Interviewer: What is the target, and where does the binder sit?

Designer: It is the ribonuclease VapC from a Terrabacteria-group bacterium, possibly just one domain. The site is mostly helical, mixing hydrophobic patches with arginines. All structures and outcomes here are computed, with no experimental confirmation.

Interviewer: The target sequence is: MIYFDTSALVKLVCEEPETKALRAWMDERPTAGRATSSLARVELIRAVRHEGDAAIRLASMILVELDNVTMTFDLLDTAGALPFQLKSLDAIHLTSAMRFRGDLEAFVTYDRRLATAAHDAGLPVAAPA

The starting design, a 63-residue minibinder with two helices, is: SGLVSEEELEEFREDLELVEAHLEMAEENNDGSEDSEEIVEFFAEMAEDMREDLEFLEELAKS

Modelled complex:
């Protein structure tokens, strides 16, 4: 299982310096499941809205191919108790990825604070570039 | 346009209701300790962010 936060998904919607490396890295792992948070849609659309409706439609197409980790009471309890200094929505990404801990091949993020917290939580952090 | 479906809006409203229930419970359990106050702040921040997100999604659904 590969988990993507919003910073990683933005690079798939918008052509950025890391985009080519990220796509190549994903192409090397064609059978791995791909997941994100149920909150990723609104976060991604807000992040790319200024690129226009075509970017929003591309974001929607990308998200259809991902499994969404459902927000549950237990997930929120875990997120609220994390020992990290994170924004609440980043804590949701970390906790959602922790659901796959035994099957998690990578936690893909380009956010430095979230990457540090994920590494300290024992997740296999990746930022292909 | 079809940028956001009514089903997607309803799913987000349900997620927000869950966060608001956690905030209410955190407020009821707040005993003044640093830990209990930090939990209230966490869910209060999250609920505020998601309320702004809901407004954004509602505007997209109208366009």
């Amino acid at each position: 299982m590969i988990y993507f936060d919003t910073s990683a998904l933005v690079k798939l919607v918008c052509e950025e310096p890391e985009t080519k490396a990220l796509r190549a890295w994903m192409d090397e792992r064609p059978t791995a499941g791909r997941a994100t948070s149920s909150l990723a849609r609104v976060e991604l659309i807000r992040a790319v809205r200024h690129e226009g409706d075509a970017a929003i439609r591309l974001a929607s197409m990308i998200l259809v191919e991902l499994d969404n980790v459902t927000m549950t009471f237990d997930l929120l309890d875990t997120a609220g108790a994390l020992p990290f200094q994170l924004k609440s929505l980043d804590a949701i990404h970390l906790t959602s990825a922790m659901r796959f801990r035994g099957d998690l091949e990578a936690f893909v993020t380009y956010d430095r604070r979230l990457a540090t917290a994920a590494h300290d939580a024992g997740l296999p952090v990746a930022a292909p570039a | 346009s079809g940028l956001v479906s009514e089903e997607e809006l309803e799913e987000f409203r349900e997620d927000l209701e869950l966060v608001e229930a956690h905030l209410e419970m955190a407020e009821e359990n707040n005993d003044g300790s640093e830990d209990s106050e930090e939990i209230v702040e966490f869910f209060a921040e999250m609920a505020e962010d998601m309320r702004e997100d809901l407004e954004f999604l509602e505007e997209l659904a109208k366009s």

How does a mutant with leucine 3 to aspartate, aspartate 15 to asparagine and phenylalanine 43 to leucine fare?

Designer: It is predicted to fare far worse. Binder position 3 loses its packing on target Ile56 and Arg57, position 15 its hydrogen bond to Ser38, and position 43 most of its contact with Leu76 and Gly80. Any of these losses could matter.

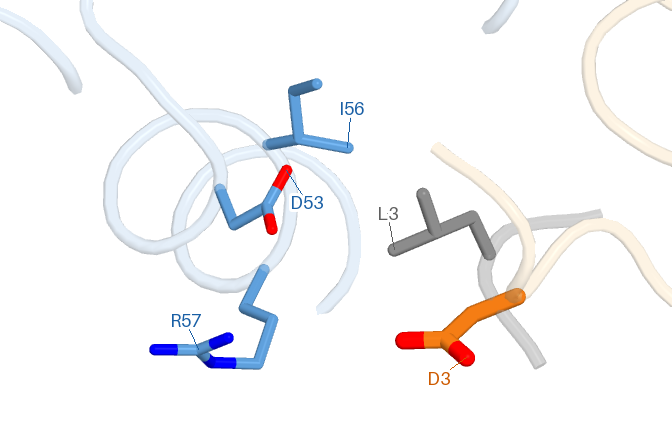
Leucine 3 to aspartate beside target Asp53, Ile56 and Arg57, with the old side chain gray, the new one orange and the target's residues blue. The close-ups each come from a single predicted structure, whose polar contacts are dashed; some don't hold up in repeat predictions, and the text doesn't count them.

Interviewer: Is histidine 22 to tyrosine, with glutamate 45 to aspartate and glutamate 58 to lysine, worth pursuing?

Designer: No, modelled binding is weaker. Binder Tyr22 trades a hydrogen bond to the target's Phe73 backbone for one to Asp77, and position 58 stays off the interface. The shorter Asp45 loses both hydrogen bonds to target Ser88, a possible cause.

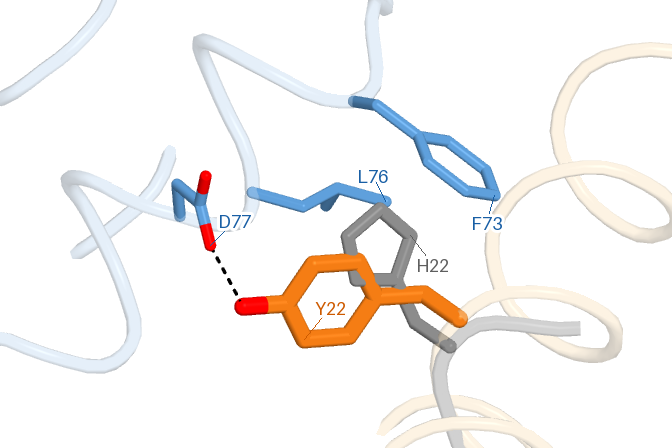
Histidine 22 to tyrosine beside target Phe73, Leu76 and Asp77.

Interviewer: What happens to affinity with isoleucine 39 to valine, phenylalanine 42 to tyrosine and aspartate 53 to lysine?

Designer: Predicted affinity falls sharply, and no reliable binding arrangement emerges. Binder Ile39 only grazed the target, but Phe42 lay against Ala79, Gly80, Ser88 and Ala91, and Asp53 formed a salt bridge with Arg46. A lysine there might repel that arginine.

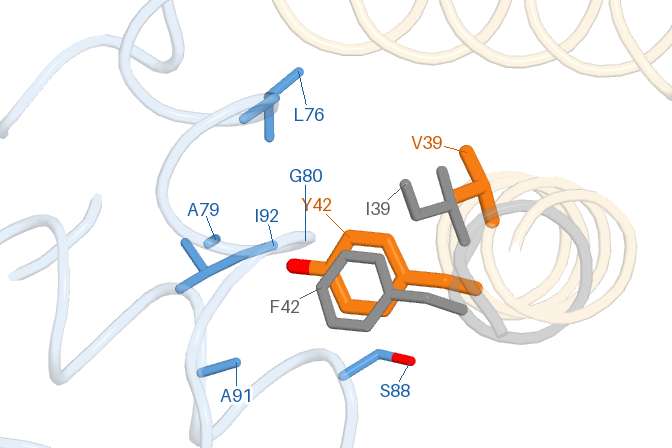
Phenylalanine 42 to tyrosine and isoleucine 39 to valine near target Leu76, Ala79, Gly80, Ser88, Ala91 and Ile92.

Interviewer: Would phenylalanine 12 to asparagine, leucine 18 to phenylalanine and phenylalanine 42 to asparagine reinforce the interaction?

Designer: No, they likely undermine it badly, and the binder's placement is again uncertain. Its Phe12 covered target Leu39 and Val42, while Leu18 nestled among Met71, Thr72, Phe73 and Leu76. Swapping two rings for small polar groups plausibly removes too much hydrophobic surface.

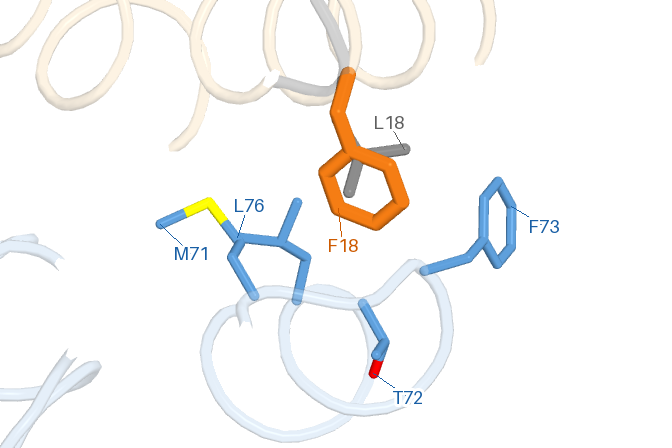
Leucine 18 to phenylalanine, laid onto the earlier design's pose, near target Met71, Thr72, Phe73 and Leu76.

Interviewer: What's the verdict on leucine 3 to histidine?

Designer: Indifferent, with no real predicted change, so the starting design stays. This binder loop residue stops packing against target Arg57 but keeps Ile56 and its backbone hydrogen bond to Arg41, which apparently suffices.

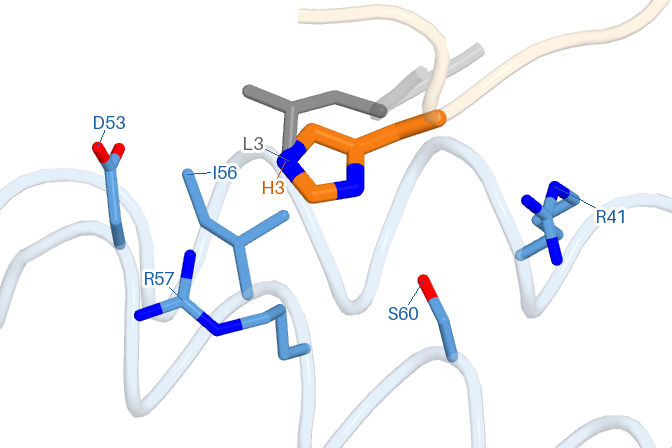
Leucine 3 to histidine near target Arg41, Asp53, Ile56, Arg57 and Ser60.

Interviewer: How does histidine 22 to tyrosine with isoleucine 39 to asparagine compare?

Designer: It fares better in the prediction and becomes the best design so far, carrying both replacements forward. Binder Tyr22 lies against target Phe73 and Leu76 and gains the Asp77 hydrogen bond, while Ala21 now meets Phe73. Position 39 still only brushes Gly80, so tyrosine seems the likelier contributor, though it isn't isolated.

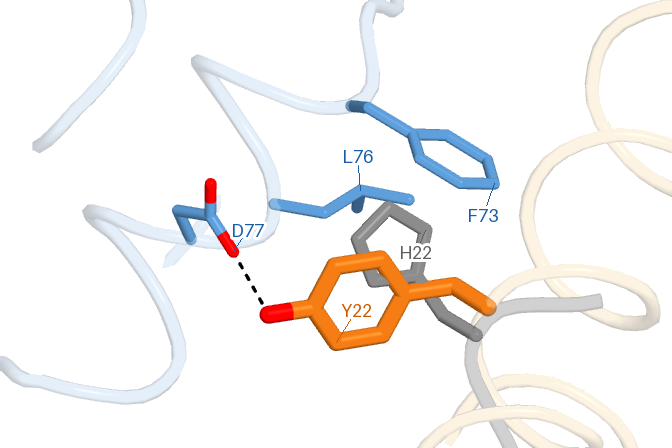
Histidine 22 to tyrosine with target Phe73, Leu76 and Asp77.

Interviewer: Is glutamate 8 to methionine, with glutamate 34 to aspartate and aspartate 49 to glutamate, worth pursuing?

Designer: Not for binding, which is predicted to stay about level. Binder Met8 gives up the salt bridge to target Arg41 but adds contact with Ile45, and binder Glu11 takes over the bridge, perhaps compensating. The other two positions have little or no contact either way.

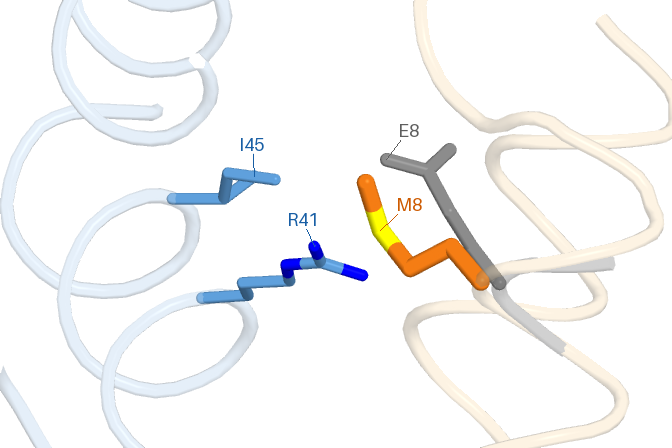
Glutamate 8 to methionine beside target Arg41 and Ile45.

Interviewer: What does methionine 25 to arginine do to affinity?

Designer: Predicted affinity rises, making this the best design so far. In the binder's first helix, Met25 had come to only skim target Phe73, whereas arginine rests against it. A long, positively charged side chain probably suits an aromatic ring with acidic Asp77 nearby.

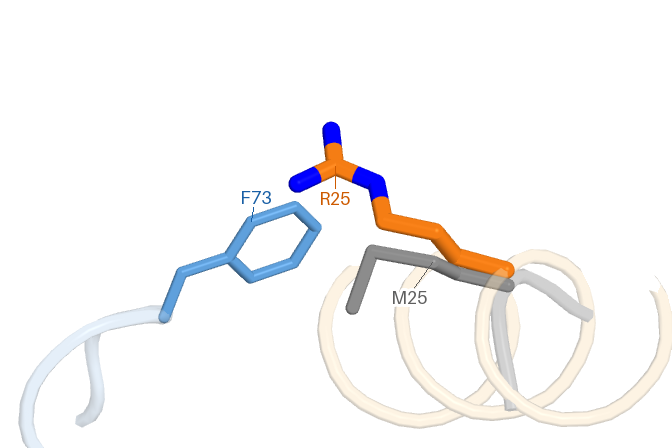
Methionine 25 to arginine beside target Phe73.

Interviewer: Do leucine 18 to phenylalanine, methionine 46 to phenylalanine and glutamate 52 to aspartate strengthen the interaction?

Designer: No, they likely weaken it. Binder positions 18 and 52 keep their partners, and Phe46 adds target Leu39, Met71 and Leu89 to Ser88 and Ile92. Binder Ala21 does lose Phe73, but the contacts don't clearly explain the decline.

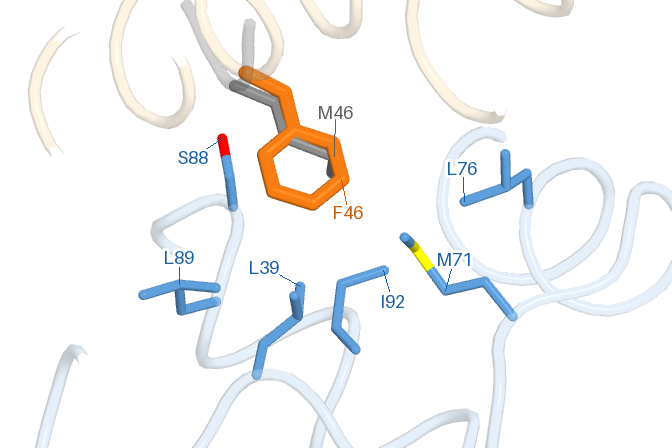
Methionine 46 to phenylalanine among target Leu39, Met71, Leu76, Ser88, Leu89 and Ile92.

Interviewer: Your verdict on leucine 18 to asparagine with alanine 21 to valine?

Designer: Unfavorable, with much weaker computed binding. Binder Val21 meets target Phe73 as alanine did. Asn18 gains a hydrogen bond to the Met71 backbone but loses packing against Met71, Thr72 and Leu76. Polar bonds seem a poor substitute for hydrophobic contact here.

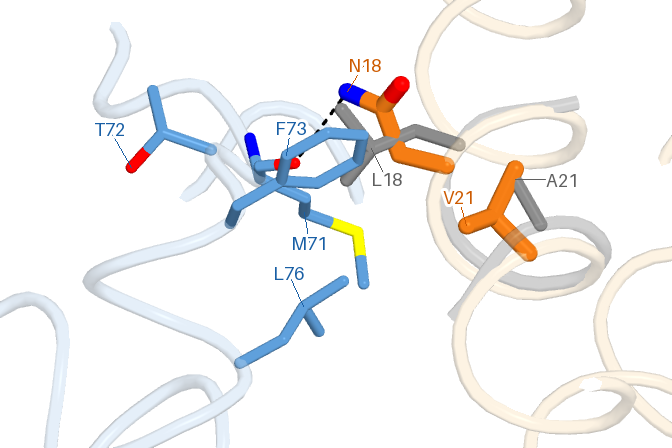
Leucine 18 to asparagine and alanine 21 to valine near target Met71, Thr72, Phe73 and Leu76.

Interviewer: How does leucine 18 to phenylalanine fare alone?

Designer: Far worse than the best design so far, by prediction. The ring keeps target Met71, Thr72 and Phe73 but loses Leu76. Since both residues are hydrophobic, I infer that this spot also needs leucine's size and shape.

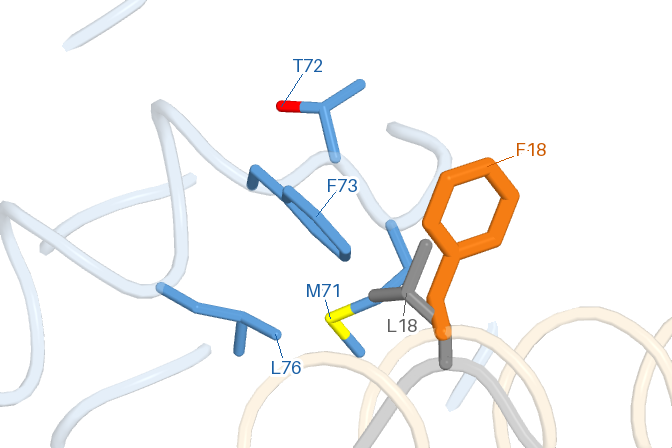
Leucine 18 to phenylalanine beside target Met71, Thr72, Phe73 and Leu76.

Interviewer: Is aspartate 15 to glutamine, with leucine 18 to phenylalanine and glutamate 52 to aspartate, worth pursuing?

Designer: No, it is expected to bind worse. All three positions keep their contacts, including binder Gln15's hydrogen bond to target Ser38. However, binder Phe12 loses Leu39 and Ala21 loses Phe73. Given its effect alone, Phe18 is the main suspect.

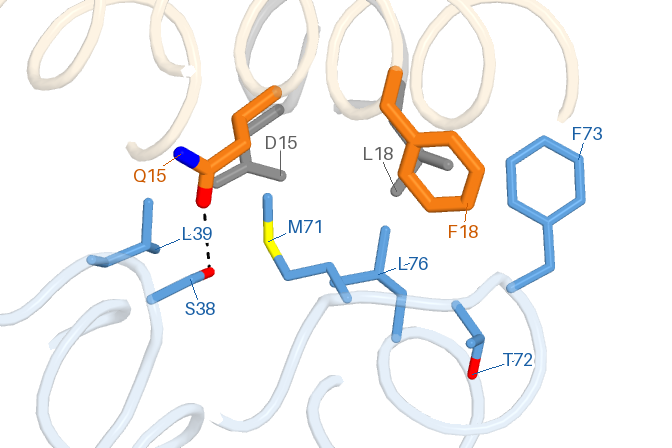
Leucine 18 to phenylalanine and aspartate 15 to glutamine near target Ser38, Leu39, Met71, Thr72, Phe73 and Leu76.

Interviewer: How does affinity respond to glutamate 8 to glutamine, aspartate 15 to glutamine and methionine 46 to phenylalanine?

Designer: Predicted affinity rises, and all three enter the best design so far. Binder Gln8 still touches target Arg41, without the salt bridge. Gln15 keeps Ser38 and adds a hydrogen bond to the Met71 backbone. Phe46 extends to Leu39 and Met71, and binder Val19 and Met50 also close on Met71. Fuller burial of that methionine may explain the gain, though no single replacement can claim it.

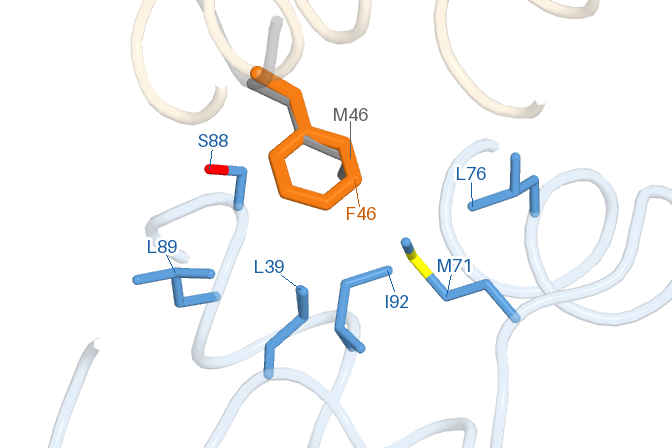
Methionine 46 to phenylalanine with target Leu39, Met71, Leu76, Ser88, Leu89 and Ile92.

Interviewer: Is leucine 57 to valine likely to reinforce the interaction?

Designer: No, it likely undermines it severely. Binder Val57 still touches target Val42, but neighbouring Phe56 no longer does. Valine is shorter and less suited to helices, so it may unsettle this end of the second helix. The contacts alone hardly explain so large a drop.

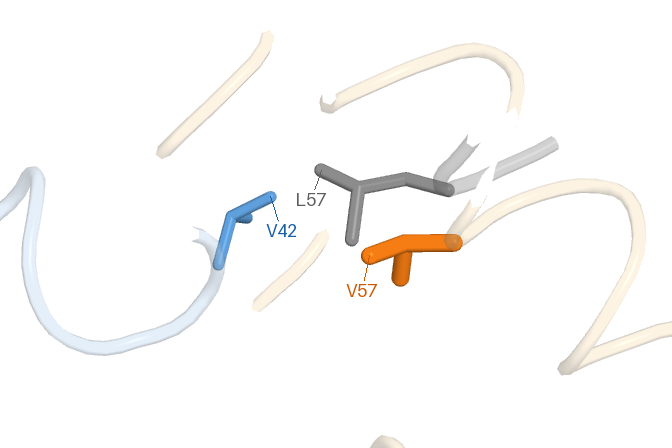
Leucine 57 to valine beside target Val42.

Interviewer: And the verdict on arginine 25 to aspartate?

Designer: Unfavorable, with weaker predicted binding. In the best design so far, binder Arg25 rests on target Phe73 and forms a salt bridge with Asp77. Aspartate loses both, presumably being too short and of the same charge as Asp77.

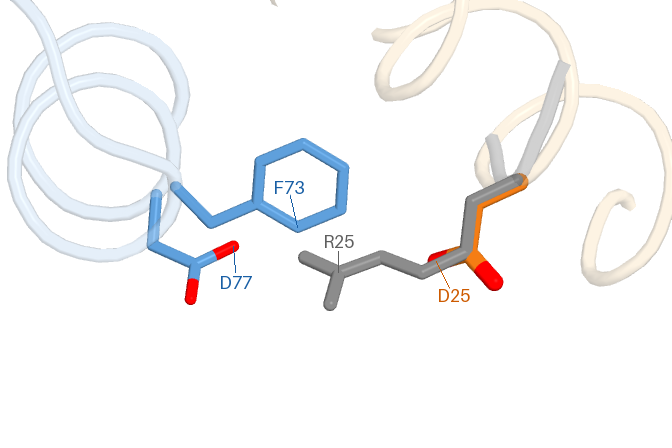
Arginine 25 to aspartate near target Phe73 and Asp77.

Interviewer: How does a mutant with leucine 3 to alanine, aspartate 49 to threonine and leucine 57 to tyrosine fare?

Designer: It is modelled to fare worse. Binder Ala3 loses leucine's packing against target Asp53 and Ile56, position 49 remains marginal, and Tyr57 keeps Val42 while adding Arg41. The smaller loop residue may be responsible, but so may the bulky tyrosine.

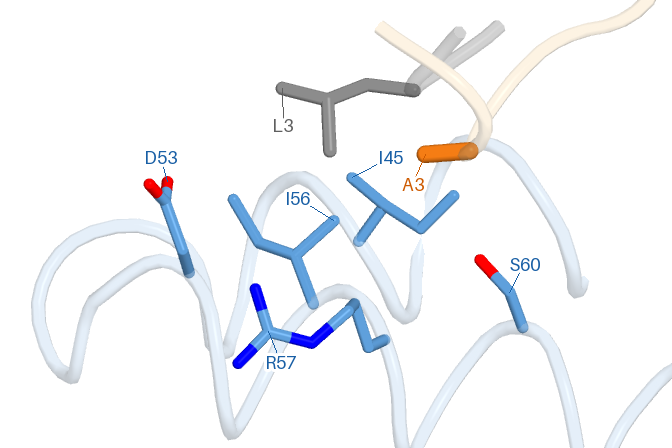
Leucine 3 to alanine near target Ile45, Asp53, Ile56, Arg57 and Ser60.

Interviewer: Which design is best overall?

Designer: The one carrying Gln8, Gln15, Tyr22, Arg25, Asn39 and Phe46. It has a confidently modelled interface and is predicted to bind far better than the start.

Its sequence is: SGLVSEEQLEEFREQLELVEAYLERAEENNDGSEDSEENVEFFAEFAEDMREDLEFLEELAKS

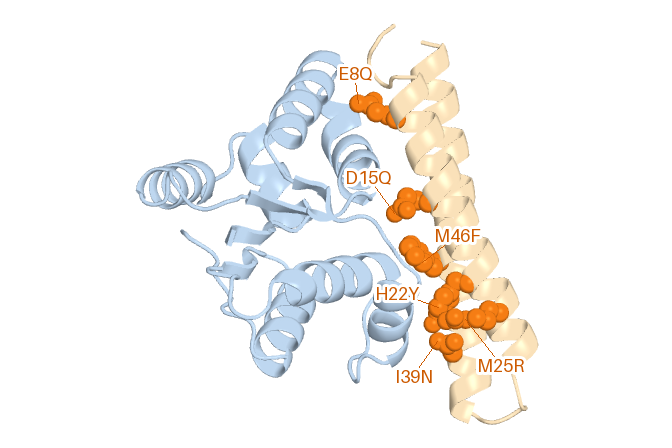
The whole final complex, with the target pale blue, the binder pale orange and side chains that differ from the start as orange spheres.

Interviewer: So what does this target want from a binder?

Designer: The predictions favor hydrophobic cover from target Val42 across Met71 to Leu76, edged with polar partners. The clearest binder preferences are leucine at 18 and 57, and arginine at 25 facing Phe73 and Asp77.

Combined replacements also support tyrosine at 22, glutamine at 15 and phenylalanine at 46. More tentatively, they favor keeping phenylalanines 12, 42 and 43, and aspartate 53 opposite target Arg46. Binder position 3 accepts leucine or histidine, and position 8 need not be acidic.

The predictions argue against phenylalanine at 18, valine at 57 and aspartate at 25, and suggest avoiding small or polar replacements in the central hydrophobic contacts.